# Side-chain replacements in a minibinder against a Sphingomonas HTH marR-type domain-containing protein

Target sequence: MKMEIEPTGELWNSVSRGSNLNIHAQTLAYARKKYALRRRRSVILSEVADLFHDPAWDILLDLFIAAETNAQISVTSACIASGVPSTTALRTLATMEKRGILKGQSDRDDARRRFVSLSDTMREKMRTLLIPR

Starting binder: SREEKRRVARELRTVIRELIRKAGLPEDMARELSRVAERGVEAIPDLTDEQLLEFIASVQVVAAEVEAGNPFEAAKNLRVASRGAEIAGAENQ

Folding the sequences together gives this model.
Amino acid sequence: MKMEIEPTGELWNSVSRGSNLNIHAQTLAYARKKYALRRRRSVILSEVADLFHDPAWDILLDLFIAAETNAQISVTSACIASGVPSTTALRTLATMEKRGILKGQSDRDDARRRFVSLSDTMREKMRTLLIPR
Amino acid sequence: SREEKRRVARELRTVIRELIRKAGLPEDMARELSRVAERGVEAIPDLTDEQLLEFIASVQVVAAEVEAGNPFEAAKNLRVASRGAEIAGAENQ
């Protein structure tokens, strides 16, 4: 396709930004497909669904999608995402935070409620991992 | 129609509240799951018919998991379905 060249800087900027946004949109769409596959697996393979355990991956994928959609995820919500009892989930989150994989912050309006997110480094690693092939 | 989807949303809200109660989750988890599920229910009028049917099917799986005594798996799957609906509804706008 021929570009109608440089009639305006707006067209050039739009093409450049569209290329970057397309890759981010493709990565998020791929992440959402992986997320949906987990749901469908539980429905279709219900006989063995309870034998699949990967709490760290479940947390990472969920927090990646949250980061890309600008959603805040509470510690309690991340525990639910892991699918394991809360004490085990909290230990996993604490380990990930200590290793710099996650970062925590307090809720300004309720000190008993904390939020968690991927560190900037881990967010970029997840983006690299989830680039569609 | 949108009005039919709002009626389904009201009925699903009732079903979901009972499922969360029956699961017997720790209080903080039940409260958080209820908040997440409400956002999913609120998205229902913006879902396509196919997306709504998928959400309903997911709630039926959650019901089976609660009945089988698997409350943490049920909670995860309800959360996944609810966030999926919220995201899909926002994308459809």
């Amino acid at each position: 396709m021929k570009m109608e060249i440089e009639p305006t800087g707006e067209l050039w900027n739009s093409v450049s930004r569209g290329s970057n946004l397309n890759i981010h949109a493709q990565t998020l769409a791929y992440a959402r497909k992986k997320y949906a596959l987990r749901r469908r697996r539980s429905v279709i393979l219900s006989e063995v669904a309870d034998l699949f355990h990967d709490p760290a991956w479940d947390i990472l994928l969920d927090l990646f999608i949250a980061a890309e959609t600008n959603a805040q995820i509470s510690v309690t919500s991340a525990c639910i995402a892991s699918g394991v009892p809360s004490t085990t989930a909290l230990r996993t989150l604490a380990t990930m935070e200590k290793r710099g994989i996650l970062k925590g912050q307090s809720d300004r309006d309720d000190a008993r409620r904390r939020f968690v997110s991927l560190s900037d480094t881990m967010r970029e690693k997840m983006r690299t991992l989830l680039i569609p092939r | 129609s949108r009005e039919e989807k709002r009626r389904v949303a009201r009925e699903l809200r009732t079903v979901i509240r009972e499922l969360i109660r029956k699961a017997g989750l720790p209080e903080d988890m039940a409260r958080e799951l209820s908040r997440v599920a409400e956002r999913g229910v609120e998205a229902i009028p913006d879902l396509t018919d196919e997306q709504l049917l998928e959400f309903i099917a997911s709630v039926q799986v959650v019901a089976a998991e609660v009945e089988a005594g698997n409350p943490f798996e049920a909670a995860k799957n309800l959360r996944v379905a609810s966030r999926g609906a919220e995201i899909a509804g926002a994308e459809n706008q």

All structures and binding changes described here were predicted by computer, and none was measured.

## Tyrosine at 72

I'd call tyrosine in place of the binder's Phe72 neutral for predicted binding. Either ring, on helix 4, packed against target Val84 and Pro85, and the hydroxyl found no partner. Phenylalanine stayed.

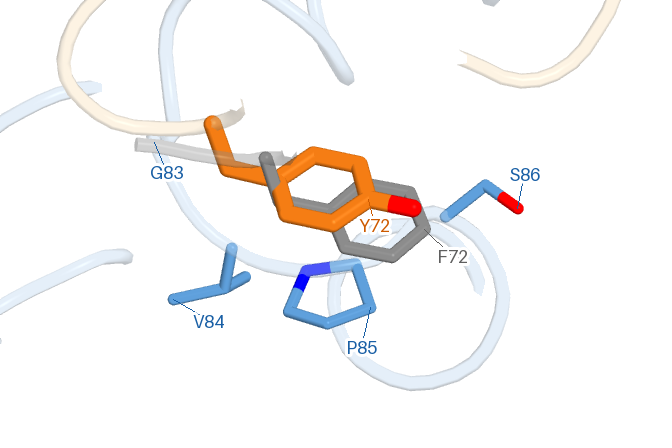
Tyrosine (orange) in place of Phe72 (gray), beside target Val84 and Pro85 (blue). In every panel, a dashed line is a polar contact in that particular model; the text goes by what most predictions agree on, which may be fewer bonds.

## Aspartate at 77

With aspartate in place of Asn77 on helix 4, the binder was expected to track the running best closely. Asparagine had grazed target Ser42, and aspartate also brushed target Arg39 without forming a salt bridge. It was not kept.

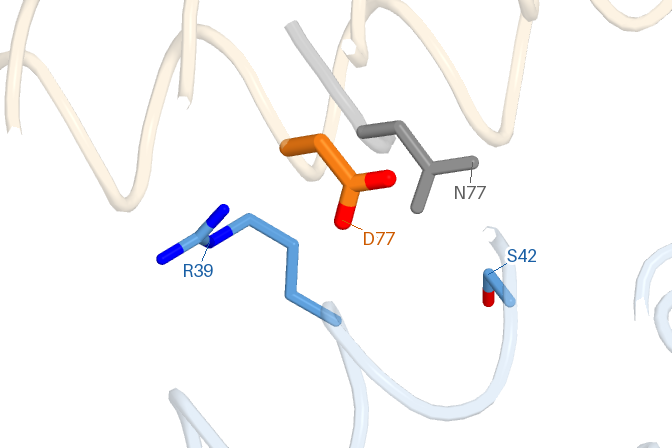
Aspartate in place of Asn77, with target Arg39 and Ser42.

## Tyrosine at 33 and 88, asparagine at 79

Consider tyrosine in place of Leu33, asparagine in place of Arg79 and tyrosine in place of Ala88. Predicted affinity fell sharply, and the candidate, which could not be placed reliably, was discarded. Leu33 on helix 2 and Arg79 on helix 4 had both packed against target Ile80, and Arg79 had paired with target Asp62. Losing either could have been responsible.

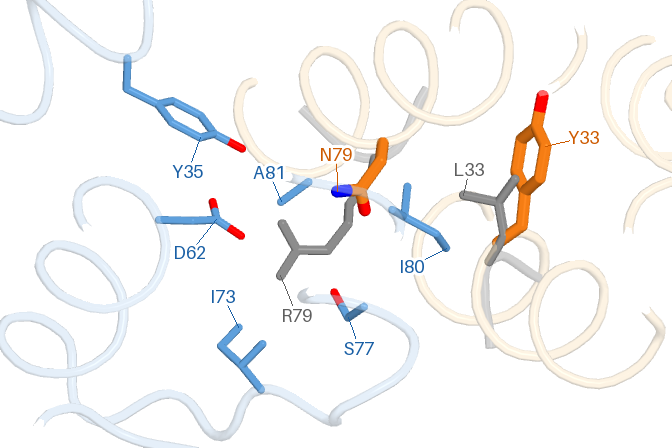
Asparagine in place of Arg79 and tyrosine in place of Leu33, near target Asp62 and Ile80.

## Aspartate at 32

When aspartate was modeled in place of Glu32 on helix 2, the complex was essentially unaffected. The shorter acid lost the salt bridge to target Arg113 but added a hydrogen bond to target Ser77, perhaps an even trade. Glutamate stayed.

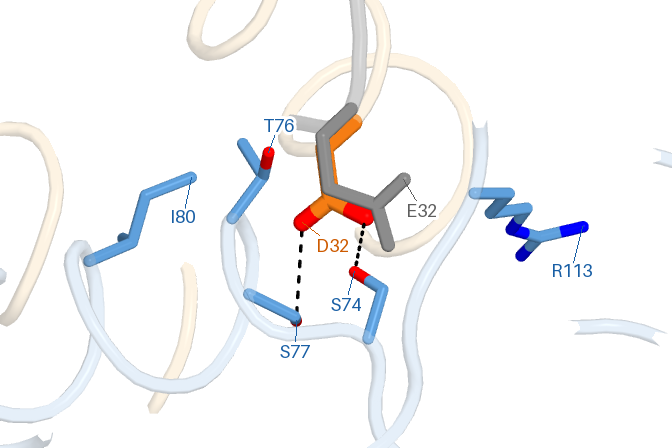
Aspartate in place of Glu32, with target Ser74, Ser77 and Arg113.

## Valine at 88

I'd call valine in place of Ala88 a predicted winner, and it entered the running best. Neither side chain, on helix 4, touched the target consistently. Nearby, binder Ile87 gained packing against target Ile65, while binder Glu91 exchanged its salt bridge with target Arg32 for packing. Any benefit was probably indirect.

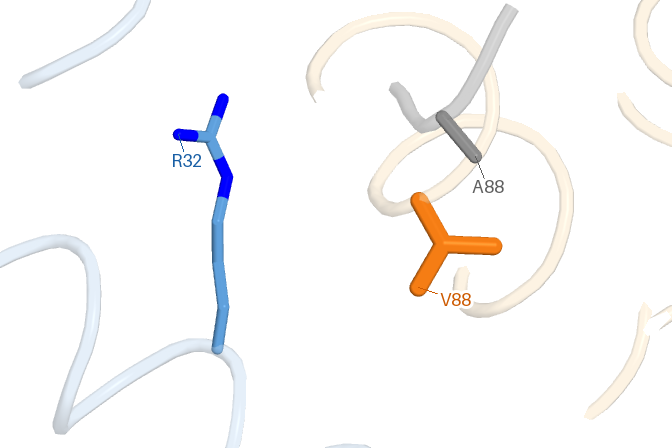
Valine in place of Ala88, with target Arg32.

## Methionine at 57 and 83, glutamine at 91

With methionine in place of both Ala57 and Arg83, and glutamine in place of Glu91, the binder was predicted to underperform the running best. Met57 on helix 3 made no lasting contact. On helix 4, Met83 gave up arginine's salt bridge to target Asp62, and Gln91 only skimmed target Arg32. The lost charge pair was a plausible cause, and none of these replacements was kept.

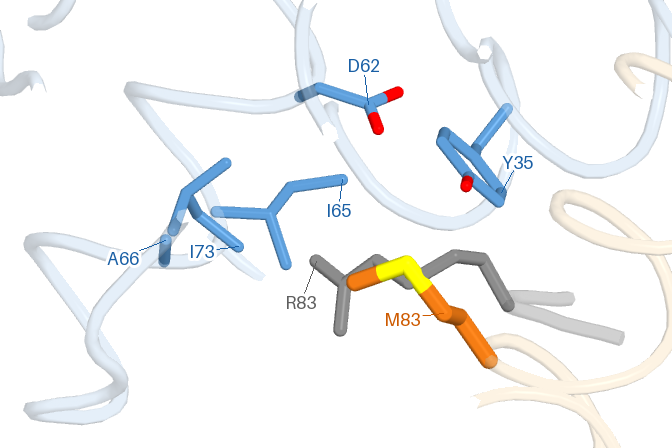
Methionine in place of Arg83, near target Tyr35 and Asp62.

## Aspartate at 32, alanine at 33, arginine at 36

Consider aspartate in place of Glu32, alanine in place of Leu33 and arginine in place of Val36, all on helix 2. Computed affinity dropped steeply, no dependable arrangement emerged, and the candidate was dropped. Aspartate alone had been tolerated, so suspicion fell on removing leucine's packing against target Ile80 or crowding a long, charged chain beside target Ser77.

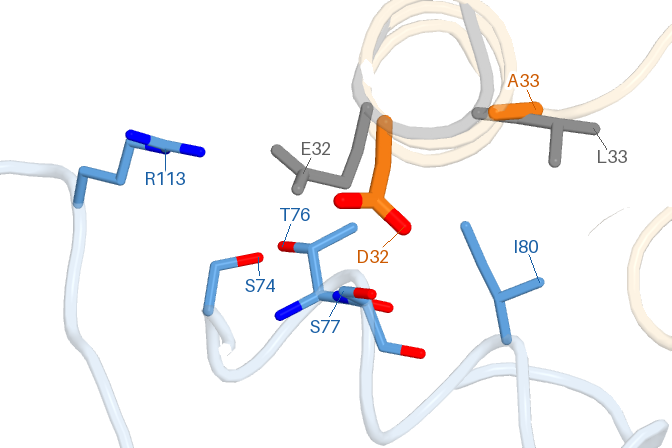
Aspartate in place of Glu32 and alanine in place of Leu33, overlaid on the earlier pose near target Ser77 and Ile80.

## Tryptophan at 76

When tryptophan was modeled in place of Lys76 on helix 4, the complex was destabilized, so lysine stayed. The ring kept lysine's contacts with target Ala81 and Gly83 and added target Tyr35, Arg38 and Arg39. However, the binder shifted, its Leu33 leaving target Ile80 and its Glu54 losing a salt bridge to target Arg39. The rigid ring apparently fitted only at the expense of other contacts.

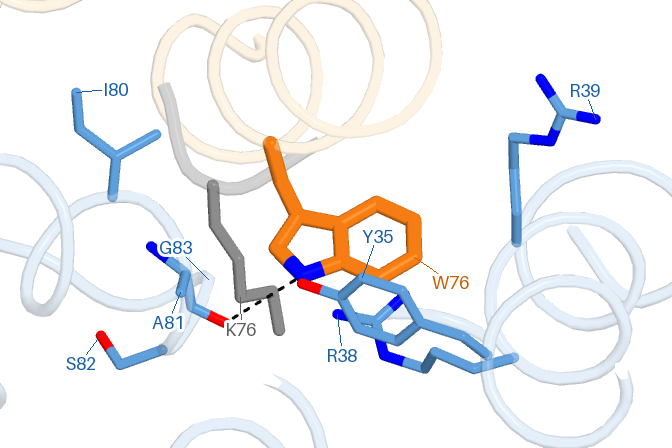
Tryptophan in place of Lys76, among target Tyr35, Arg38, Arg39 and Ala81.

## Glutamate at 28

I'd call glutamate in place of Asp28 on helix 2 neutral for modeled binding. The longer acid turned a glancing contact with target Thr76 into a hydrogen bond, perhaps too exposed to matter. It was not retained.

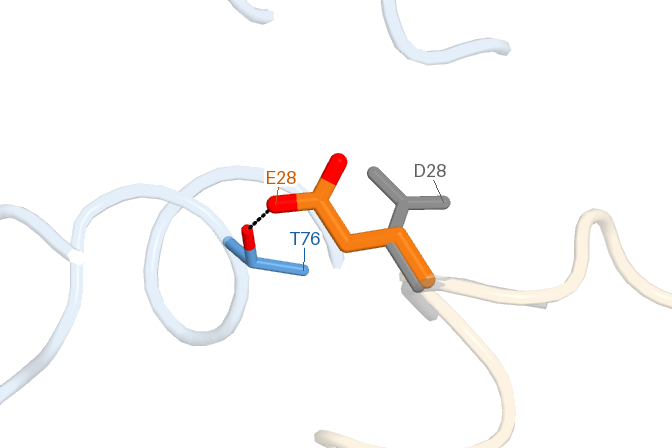
Glutamate in place of Asp28, with target Thr76.

## Histidine at 70, tyrosine at 72 and 79

With histidine in place of Asn70 and tyrosine in place of both Phe72 and Arg79, the binder was expected to outbind the running best, and all three were carried forward. His70, in a loop, had no stable contact, and Tyr72 alone had been neutral. Tyr79 exchanged arginine's salt bridge to target Asp62 for a hydrogen bond and packing, while still lying against target Ser77, Ile80 and Ala81. A hydroxyl-tipped ring plausibly suited this partly nonpolar patch, though it was never tested alone.

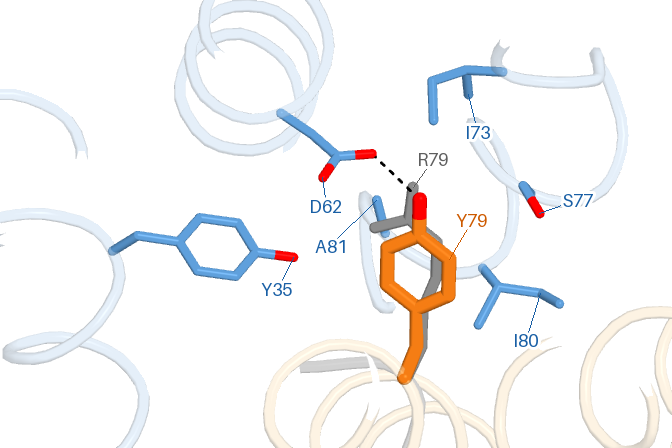
Tyrosine in place of Arg79, with target Asp62, Ser77, Ile80 and Ala81.

## Arginine at 32, proline at 33, leucine at 73

Consider arginine in place of Glu32, proline in place of Leu33 and leucine in place of Glu73. Predicted affinity was greatly lowered, and the candidate, lacking a trustworthy binding mode, was set aside. The reversed charge at 32 could have repelled target Arg113, and proline could have disrupted helix 2. Glu73, on helix 4, had rested against target Asp50.

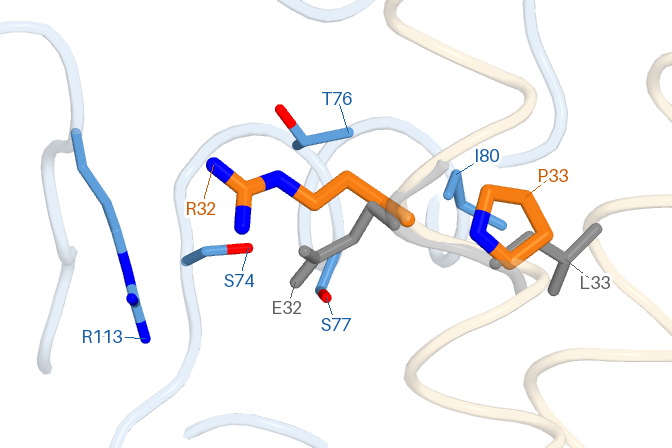
Arginine in place of Glu32 and proline in place of Leu33, near target Ile80 and Arg113.

## Asparagine at 76, glycine at 83

When asparagine was modeled in place of Lys76 and glycine in place of Arg83, the complex was destabilized, and neither was kept. Asn76 hydrogen-bonded to target Arg38 and nearby backbone, but the salt bridges to target Asp58 and Asp62 disappeared. Glycine may also have loosened helix 4, whose Ile87 and Glu91 lost hold of target Arg32.

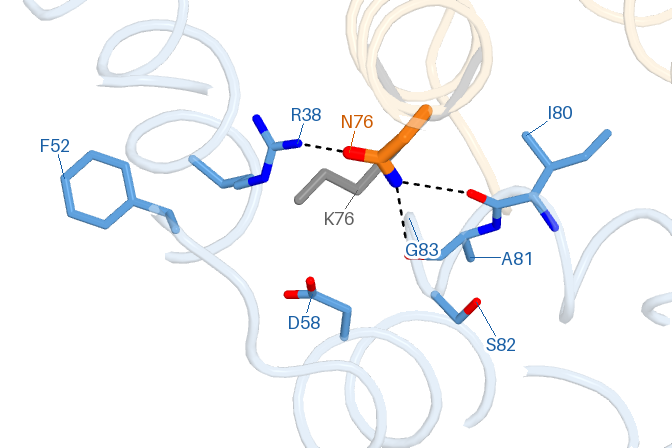
Asparagine in place of Lys76, near target Arg38, Asp58, Ile80 and Ala81.

## Serine at 75, phenylalanine at 77

I'd call serine in place of Ala75 with phenylalanine in place of Asn77, both on helix 4, a predicted loser. Serine, like alanine, hardly reached target Ile80. Phenylalanine leaned on target Arg39 but forfeited the hydrogen bond that asparagine by then made to target Ser42, suggesting a preference for polarity. The pair was discarded.

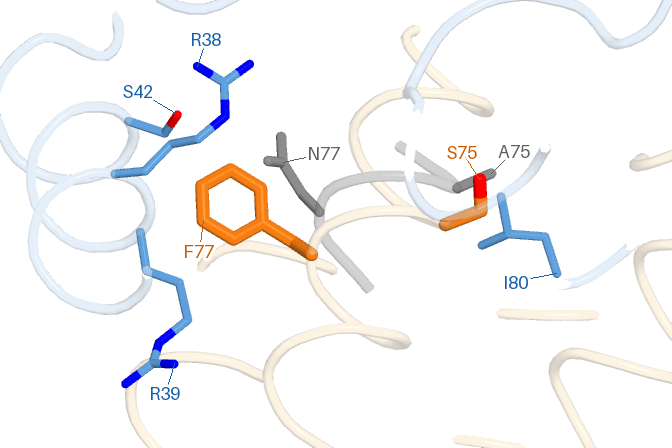
Phenylalanine in place of Asn77 and serine in place of Ala75, near target Arg39, Ser42 and Ile80.

## Leucine at 81, glutamine at 83

With leucine in place of Ala81 and glutamine in place of Arg83, the binder was expected to fall short of the running best, which stood. Leucine added packing between helix 4 and target Arg39. Glutamine still touched target Tyr35 but lost arginine's bonds to target Asp62, again suggesting that the positive charge mattered.

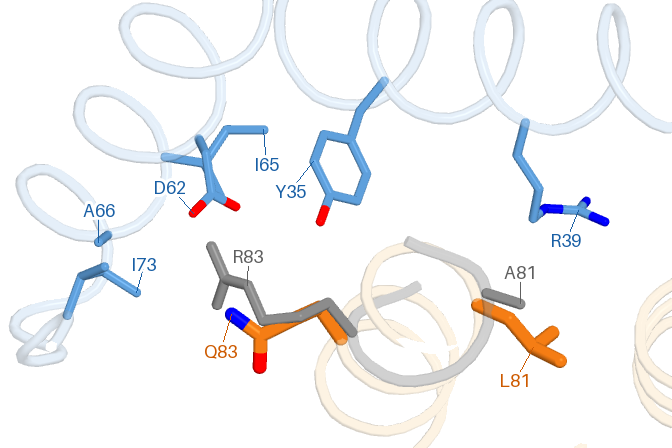
Glutamine in place of Arg83 and leucine in place of Ala81, near target Tyr35, Arg39 and Asp62.

## Phenylalanine at 76, tryptophan at 79

Consider phenylalanine in place of Lys76 and tryptophan in place of Tyr79. Computed affinity was much lower, and both were rejected. Phe76 packed against target Arg38 but could not pair with target Asp58. Trp79 kept tyrosine's contacts and added target Tyr35 and Ile73, yet binder Asn77 lost target Ser42 and binder Arg83 lost target Tyr35. Crowding along helix 4 was possible, but the contacts did not explain so large a drop.

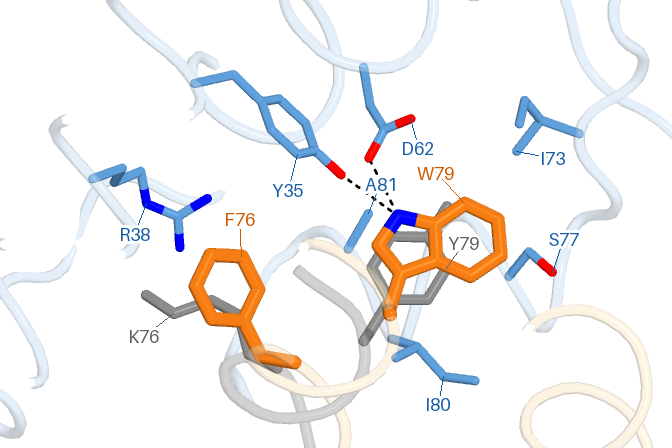
Tryptophan in place of Tyr79 and phenylalanine in place of Lys76, near target Tyr35, Arg38 and Asp62.

## Arginine at 76, aspartate at 77

When arginine was modeled in place of Lys76 and aspartate in place of Asn77, the complex was stabilized, and both joined the running best. Arg76 gave up target Asp58 and hydrogen-bonded to the backbone of target Ala49 and Phe52, despite lying beside the like-charged target Arg38. Asp77 formed a salt bridge with that arginine, perhaps offsetting the repulsion, and kept the bond to target Ser42. Binder Glu73 also engaged target His53. Since aspartate alone had earlier been neutral, the pair may have cooperated.

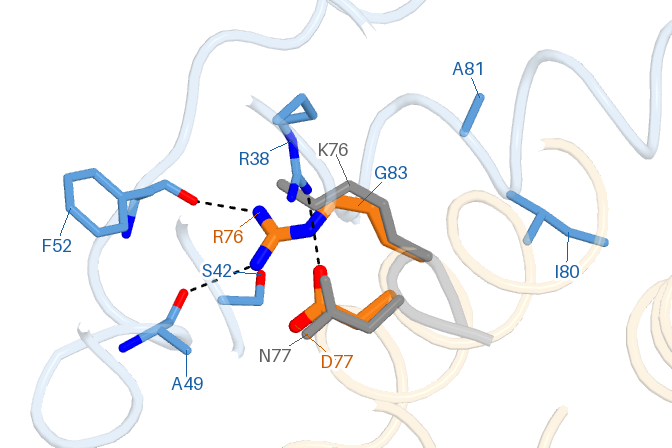
Arginine in place of Lys76 and aspartate in place of Asn77, with target Arg38, Ser42, Ala49 and Phe52.

## Methionine at 70

I'd call methionine in place of His70 a loser for predicted binding, and histidine stayed. This loop position now packed against target Asp50 with either side chain. With methionine, however, binder Glu73 lost its hydrogen bond to target His53 and binder Glu54 its packing against target Arg40. Histidine may have positioned the loop better.

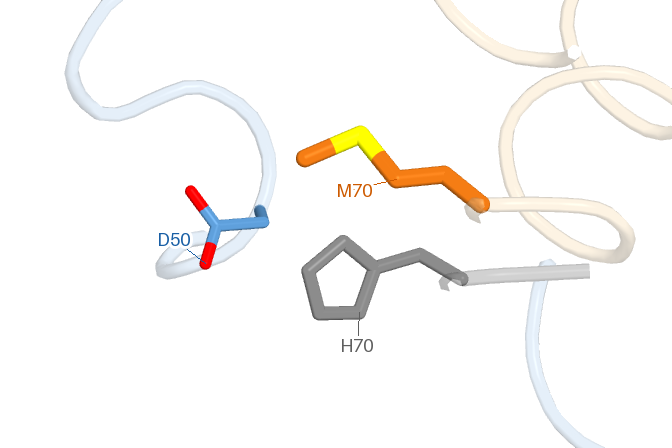
Methionine in place of His70, with target Asp50.

## The overall best design

The best candidate carried His70, Tyr72, Arg76, Asp77, Tyr79 and Val88, and was predicted to bind far better than the starting design.

Final sequence: SREEKRRVARELRTVIRELIRKAGLPEDMARELSRVAERGVEAIPDLTDEQLLEFIASVQVVAAEVEAGHPYEAARDLYVASRGAEIVGAENQ

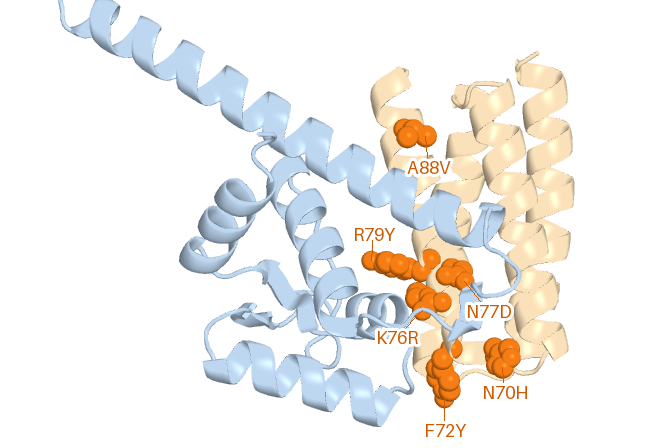
The final complex, with the target pale blue, the binder pale orange and the replaced side chains as orange spheres.

## What the predictions favored

Helix 4 carried most of the interface. The predictions favored tyrosine at binder position 79 and arginine at 83, both engaging target Asp62, with arginine at 76 reaching target backbone and aspartate at 77 pairing with target Arg38. They also favored histidine over methionine at 70, valine over alanine at 88, and either tested ring at 72 against target Val84 and Pro85. On helix 2, the better candidates kept an acid at 32 near target Ser74 and leucine at 33 against target Ile80.

The replacements to avoid were aromatic rings at 76 or 77, uncharged residues at 83 and substitutes for Leu33, although only tryptophan at 76 was tested alone. Extra contacts did not improve predicted binding when they displaced existing ones.